Minibinder design against an Enterococcus UbiC transcription regulator-associated domain

The target is a UbiC transcription regulator-associated domain-containing protein from Enterococcus, and the sequence used here may be just one domain of it. The site considered is made of strands and adjoining loops, drawn mainly from the two ends of the chain and a stretch in the middle.

Target sequence: MINKKVRVYQTPLERANTSYDTEVHKEIIHQEKNFYNVLFDNIQVGKVIERRFLIKKDDCPIAFIKSFIPCIHSNIKSNECVNLEKEVDDLLQVKIVKKEFSLTWPTNEEAEILHIIGDGQIIVEKQYLLNRENKIIRYEEESSSPEIFIFEE

Starting binder, 65 residues: MREVFRLLIEAFRLIRSGAPFNFNIIVIYDPDTDLVFVRVEADGEIQEEWVKPEDFKINLRRRRR

The two are predicted to dock like this:
Amino acid sequence: MINKKVRVYQTPLERANTSYDTEVHKEIIHQEKNFYNVLFDNIQVGKVIERRFLIKKDDCPIAFIKSFIPCIHSNIKSNECVNLEKEVDDLLQVKIVKKEFSLTWPTNEEAEILHIIGDGQIIVEKQYLLNRENKIIRYEEESSSPEIFIFEE
Amino acid sequence: MREVFRLLIEAFRLIRSGAPFNFNIIVIYDPDTDLVFVRVEADGEIQEEWVKPEDFKINLRRRRR
């Protein structure tokens, strides 16, 4: 049985364990865009690192995660640490996690990665990582097939 | 069961059925109070509540079939 739990806080690489394989799928450095400035509380954030993770169990895709870190929040020298997201969150004292879940249609790339058949939709979990001043330090999007979600009491 | 969790469960059942509807779910954890804010909007109904983390035990699991 493959389970996906809604957790209050967990970085993408912390999901790598005996049950799931988590790998860095791609890393992209985005030039400054107004979209990112708006995303991060309407401040000028400069370049943004996007790290993409694929979470799998037995070669079955479970989740595709995009992590967005403003370069001004990243300590490049400490990026020899495997878990950059945790390093940033700890250094900048993330305290509040806001999550938004929505249903949307995948891009062609997301559909291919997550094995979405036909016109199937995905659940997108948006996660905003906030410090004690309610400033957004890091942002995540996690996309999954709705068929891997069931609620249990 | 809290009404916010009832609506959350119903929202995900509707998602899995493939029925068209609008939904939005917001979850905010506040470490200073150690409380979780949950707001669910689904099919025109809105429920929201601050709950203890231990009460937010609804797990999302893959259907077997």
């Amino acid at each position: 049985m493959i389970n996906k739990k809604v957790r209050v806080y967990q970085t993408p690489l912390e999901r790598a364990n005996t049950s799931y394989d988590t790998e860095v799928h791609k890393e992209i450095i985005h030039q400054e865009k107004n979209f990112y400035n708006v995303l991060f509380d309407n401040i000028q954030v400069g370049k943004v690192i996007e790290r993409r993770f694929l979470i799998k169990k037995d070669d079955c895709p479970i989740a595709f995660i995009k992590s967005f870190i403003p370069c001004i929040h990243s300590n490049i020298k400490s990026n020899e640490c495997v878990n950059l997201e945790k390093e940033v969150d700890d250094l900048l004292q993330v305290k509040i996690v806001k999550k938004e879940f929505s249903l949307t249609w995948p891009t062609n790339e997301e559909a291919e990665i997550l094995h979405i058949i036909g016109d199937g939709q995905i659940i997108v979990e948006k996660q905003y990582l906030l410090n004690r001043e309610n400033k957004i330090i890091r942002y995540e999007e996690e996309s999954s097939s709705p068929e891997i979600f069931i609620f249990e009491e | 069961m809290r009404e916010v969790f009832r609506l959350l469960i119903e929202a995900f059942r509707l998602i899995r059925s493939g029925a068209p509807f609008n939904f939005n779910i917001i979850v905010i954890y506040d470490p200073d109070t150690d409380l979780v804010f949950v707001r669910v909007e689904a099919d025109g109904e809105i429920q929201e509540e601050w709950v203890k983390p231990e009460d937010f035990k609804i797990n999302l699991r893959r259907r077997r079939r």

Every structure, and every gain, loss or tie described here, is a computed estimate and not a measurement. Each variant is made from the running best and compared with it. Mutations are always in the binder. The starting design is the first running best, and it has no reliably modelled position on the target.

Y29->F in the binder's first strand, with R64->H in its tail, leaves predicted binding essentially unchanged. The model does place this variant: F29 makes a backbone hydrogen bond with target V97, while H64 hydrogen-bonds to target Y20 and lies against it and K57. These contacts bring no advantage, and the starting design stays.

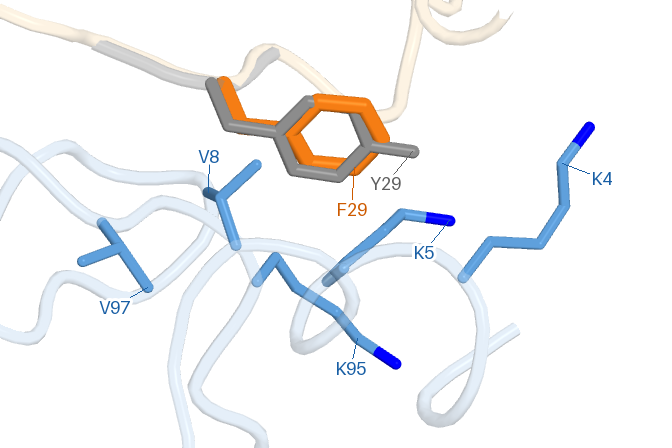
Y29->F near target V8, K95 and V97, with the old side chain in gray, the new one in orange and target residues in blue. The close-ups each come from a single predicted structure, whose polar contacts are dashed; the discussion ignores those that don't recur across predictions.

With I25->R in the first strand and R64->E in the tail, predicted affinity is lower. One mutation puts a charge in place of a hydrophobic side chain and the other reverses a charge. Neither design docks convincingly, so contacts cannot explain the drop.

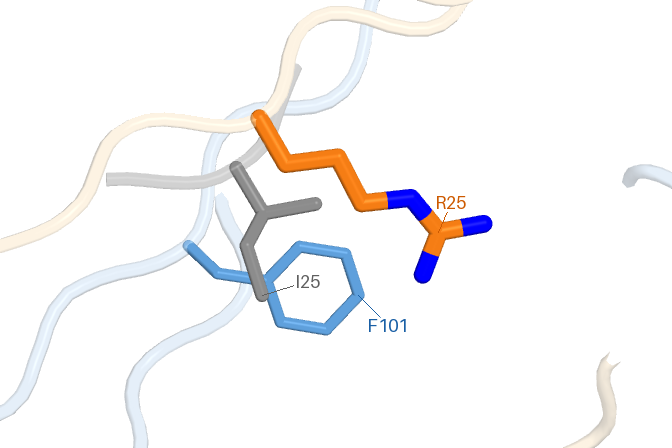
I25->R, shown with target F101.

The next variant combines F23->W and Y29->H in the first strand with F56->Y in a loop, and scores about level with the start. All three positions stay aromatic while changing in size or polarity. The binder's placement remains uncertain.

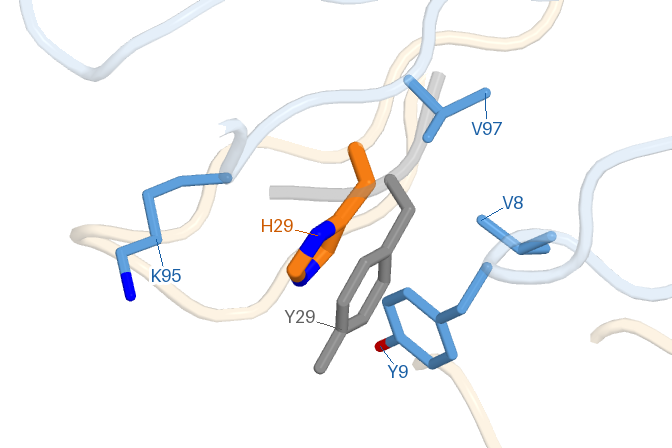
Y29->H, with target V8, Y9, K95 and V97.

I9->L in the helix and V27->R in the first strand make no real difference to predicted binding. The first only reshapes a hydrophobic side chain and the second adds a long, charged one. There is still no dependable interface to interpret.

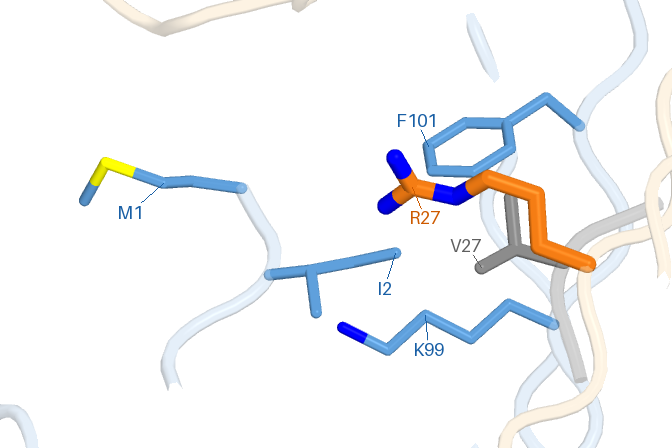
V27->R, with target M1, I2, K99 and F101.

Y29->F returns, now paired with R64->M, and predicted affinity again holds level. This time the model finds no settled arrangement, which suggests that removing the hydroxyl at binder position 29 is not enough to dock the binder.

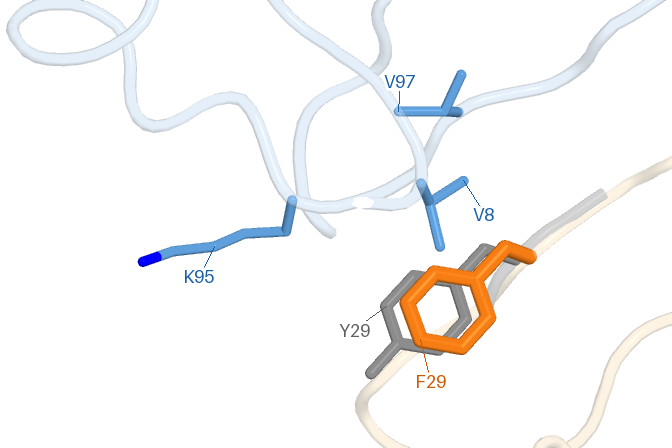
Y29->F, with target V8, K95 and V97.

M1->T at the binder's N terminus and I58->F in a loop also leave predicted binding where it was. A small polar first residue and a larger ring at 58 do not resolve how the chains meet.

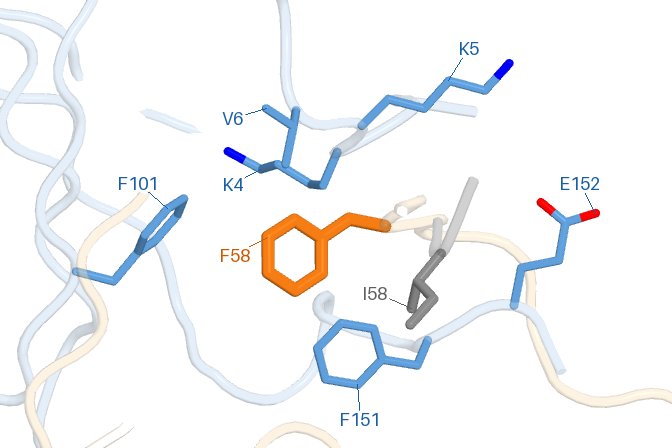
I58->F, with target K4, V6, F101 and F151.

The variant with I25->N in the first strand and L60->N in the fourth scores below the start. Both mutations replace a hydrophobic side chain with an amide that tends to suit strands poorly. That may be the cost, but there is no trustworthy complex to check it against. None of the mutations so far is kept.

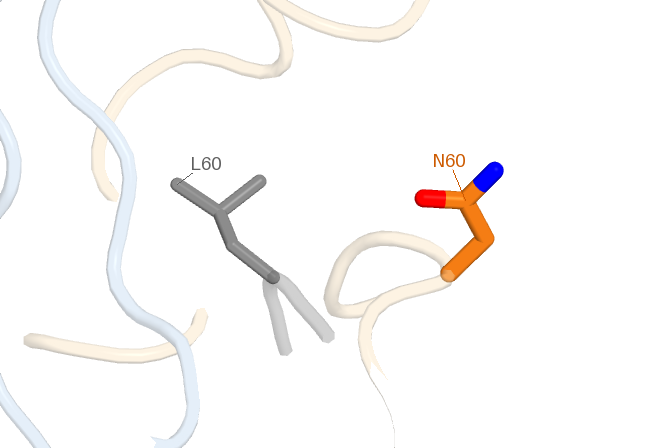
L60->N, with the old binder laid onto the new pose and no target residue near enough to be drawn.

With I9->W in the helix and I28->E in the first strand, predicted affinity is higher, and this variant becomes the running best. The binder now has a defined position. Its W9 lies against target F151 and E153, while its E28 only grazes V97 and K98. A broad ring covering an exposed phenylalanine is a plausible source of the gain, though the two mutations are not tested apart.

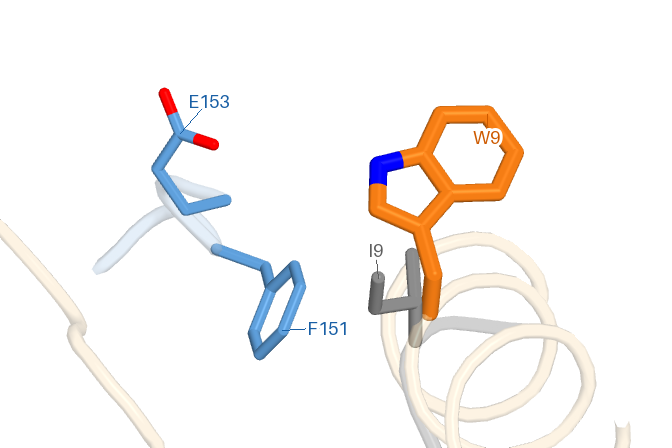
I9->W, with target F151 and E153.

L60->Y and R62->L, both in the fourth strand, improve predicted binding and are carried forward. The two positions keep their backbone hydrogen bonds to target K4 and I2, respectively. Y60 still rests on K4 and F149 but no longer on F151. L62 stays against I148 and trades side-chain contact with target I2 and C60 for F149, and binder R63 gains a hydrogen bond to the backbone of E147. Leucine may suit these hydrophobic neighbours better than arginine, although the gain belongs to the pair.

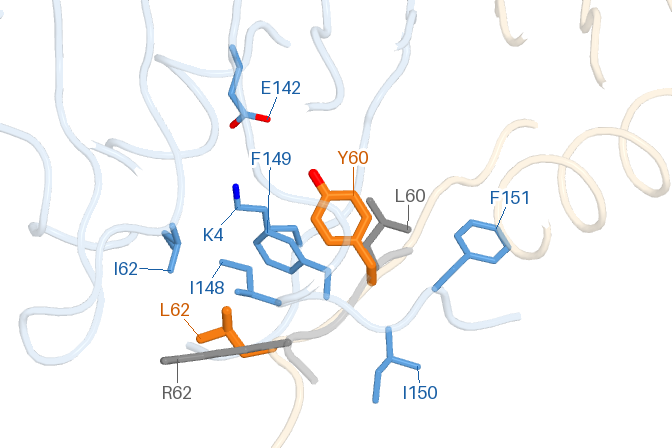
L60->Y and R62->L, with target K4, I148, F149 and F151.

I15->F in the helix and R61->Y in the fourth strand send predicted affinity far lower, and both are discarded. Binder I15 sits against target L103, I123 and P146, and the bulkier F15 loses I123. Y61 hydrogen-bonds to target E152 but cannot form the salt bridge that R61 makes there, and its backbone partner shifts from I150 to I148. Binder R63 also loses its bond to E147. New contacts, including those of binder D34 and P53 with target Y9, apparently fail to offset the lost charge pair and altered strand pairing.

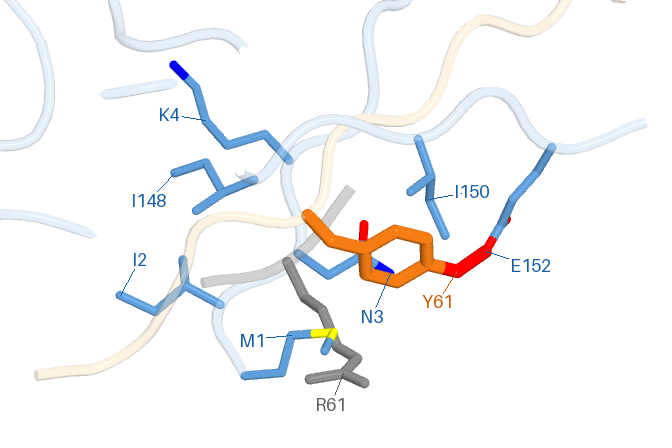
R61->Y, with target M1, N3, I148, I150 and E152.

A variant carrying R16->N in the helix, P20->S in the following loop and I25->L in the first strand scores above the running best and replaces it. Where R16 reaches the backbone of target F149, the shorter N16 hydrogen-bonds to the backbone of F151 and nestles against I150 and F151. S20 offers a hydroxyl that proline lacks and hydrogen-bonds to target Q121, where P20 has no steady contact. L25 keeps isoleucine's backbone bond and side-chain contact with F101. Binder I15 also gains F151, and binder R63 now touches F149 and bonds to its backbone, perhaps using room left by R16. No single mutation can be credited.

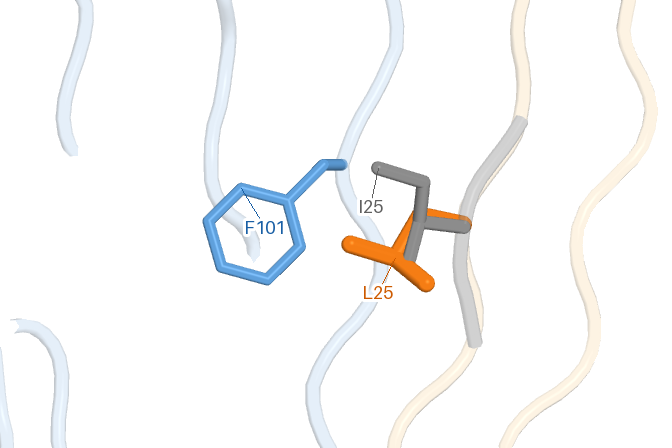
I25->L, with target F101.

When L25->S is combined with Y60->I and L62->F, predicted binding is sharply reduced, and the variant is dropped. The model can no longer place the binder with confidence. In the running best, all three positions pair their backbones with the target, while L25 covers F101 and Y60 covers K4, F149 and F151. Shrinking those two side chains plausibly undermines both the first and fourth strands. All three variants with a polar or charged residue at 25 have lost ground, though each has other mutations too.

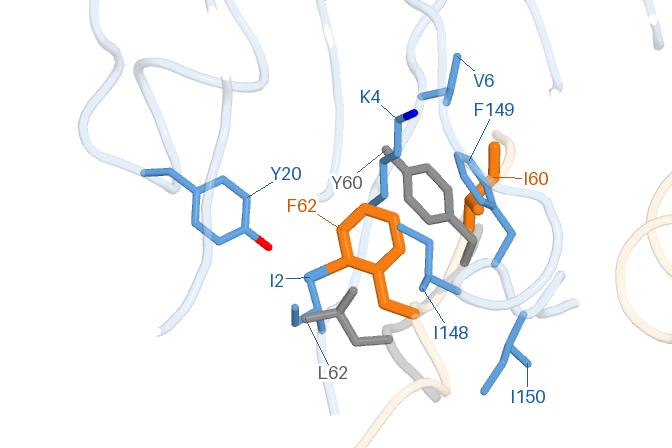
Y60->I and L62->F, with target I2, K4, I148 and F149.

Y60->F with R64->H scores below the running best and is not kept. F60 retains tyrosine's contacts and adds target I123, and position 64 has no steady contact as either residue. Elsewhere, binder I58 loses F101, R61 loses its side-chain contact with I150, and L62 exchanges K57 for I2. The missing hydroxyl may matter, but Y60 shows no side-chain hydrogen bond at this stage, so the contacts do not clearly explain the result.

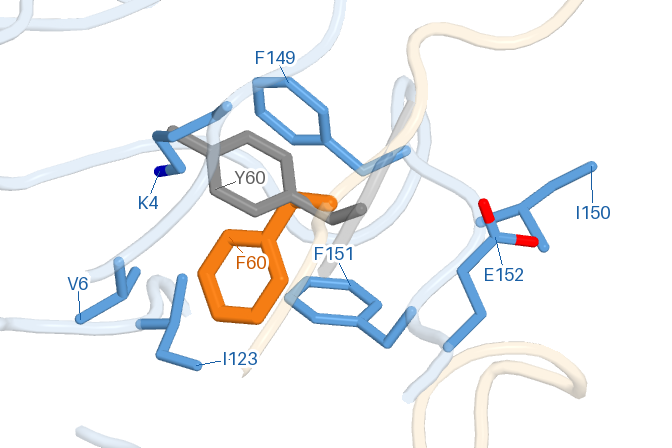
Y60->F, with target K4, I123, F149 and F151.

Predicted affinity is much lower for F23->V in the first strand together with R61->K, and neither is kept. The docked arrangement becomes unreliable. Binder F23 spans target F101, S102 and L103, a surface that valine is probably too small to cover. Lysine keeps the charge of R61 but lacks its flat guanidinium group, and may be less able to bridge to E152 while lying along M1, N3 and I150. Either mutation could be responsible.

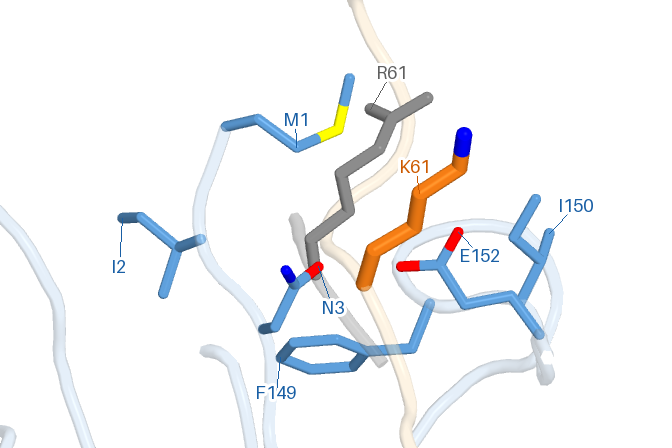
R61->K, with target M1, N3, I150 and E152.

F12->L in the helix and F23->Y leave predicted binding about the same, so the running best stands. L12 still touches target F151, and Y23 covers the same F101 to L103 stretch as phenylalanine. Binder I15 gains I123 while I58 loses F101. Position 12 appears to manage without a ring, and position 23 to have room for a hydroxyl.

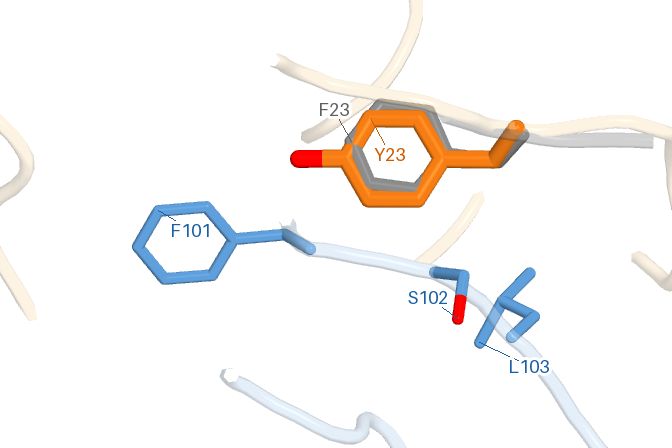
F23->Y, with target F101, S102 and L103.

F21->L in the loop after the helix, with L62->F, scores level with the running best and is not adopted. L21 keeps the contact with target L103, although binder F23 loses it. F62 holds the backbone bond to I2, and its side chain moves from target K57, I62 and I148 to I2 and F149. Binder R63 picks up E147. Both positions seem to accept either hydrophobic residue, which makes L62->F a less likely cause of the earlier steep fall.

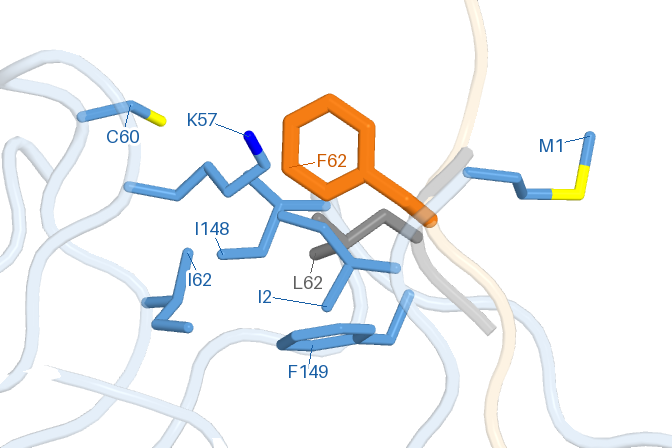
L62->F, with target I2, K57, I148 and F149.

W9->R, made alone in the helix, gives higher predicted affinity and joins the running best. Tryptophan lies across target F151, E152 and E153, whereas arginine forms a salt bridge with E153. Binder F5 and L8 also come against E153, and F12 against E152. Binder P31 loses I96, I58 loses F151, and L62 loses target I62. This gain can be assigned to one mutation, and it suggests that a positive charge suits the target's acidic C terminus better than a large ring.

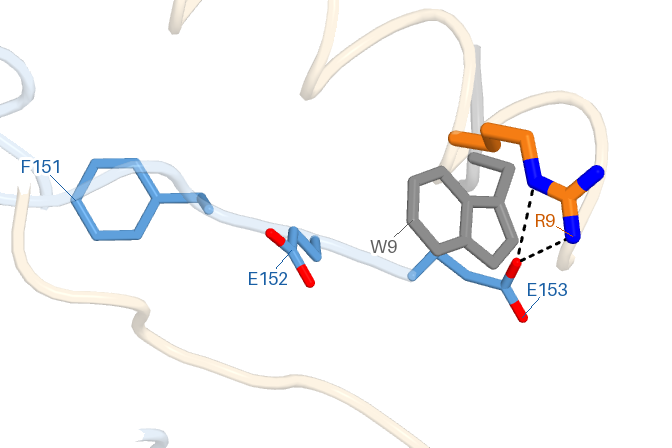
W9->R, with target F151, E152 and E153.

With I58->R in the loop and Y60->V and R61->K in the fourth strand, the variant scores far below the running best and is set aside. The binder shifts on the target. R58 loses both the backbone bond and the side-chain contact that I58 has with target V6. Y60, which by now touches K4, V6, S144, F149 and F151 and hydrogen-bonds to E125, gives way to a valine that only brushes F151 and loses the backbone bond to K4. K61 touches E152 without a salt bridge and no longer pairs with I150. Binder R63 takes over that pairing, which suggests the strand has slipped, and the helix loses its new contacts with E152 and E153.

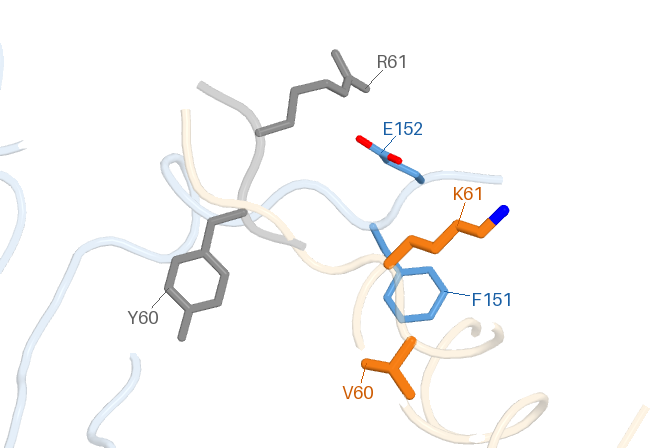
Y60->V and R61->K near target F151 and E152, with the old binder laid onto the new pose.

The best design overall is the W9->R variant. Relative to the start it carries I9->R, R16->N, P20->S, I25->L, I28->E, L60->Y and R62->L. It scores far above the start and has a confidently modelled interface.

Final sequence: MREVFRLLREAFRLINSGASFNFNLIVEYDPDTDLVFVRVEADGEIQEEWVKPEDFKINYRLRRR

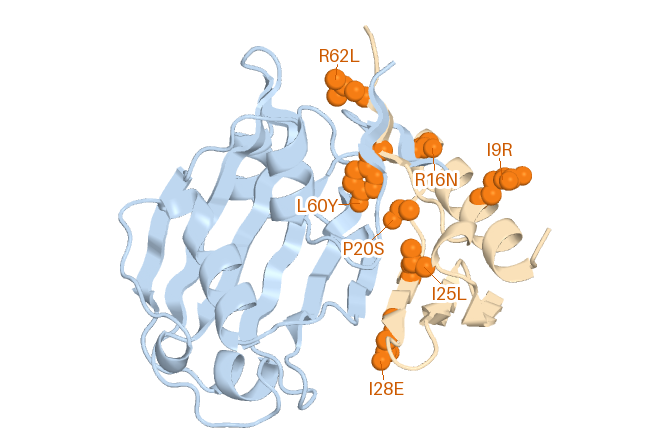
The whole final complex, with the target in pale blue, the binder in pale orange and side chains that differ from the start as orange spheres.

For this target, the predictions favor a binder that pairs backbone to backbone in two places. Binder L25, V27 and Y29 run along target F101, K99 and V97. Binder residues 58 to 63 lie between the target's ends, with I58, Y60 and L62 bonding to V6, K4 and I2, and N59, R61 and R63 to E152, I150 and I148.

On that framework, the favored side chains are an aromatic ring at binder 23 and an aliphatic group at 25 over target F101, tyrosine at 60 near F149, F151 and E125, and leucine or phenylalanine at 12, 21 and 62. Isoleucine at 15 fits against target L103, I123 and P146. Arginines at 9 and 61 meet target E153 and E152, and small polar residues at 16 and 20 reach the F151 backbone and Q121.

The predictions argue against polar residues at 25, smaller side chains at 23 or 60, extra bulk at 15, a charge at 58, and replacing R61, even with lysine. These cautions come from variants with several mutations, so each is less certain than the preference for arginine over tryptophan at 9.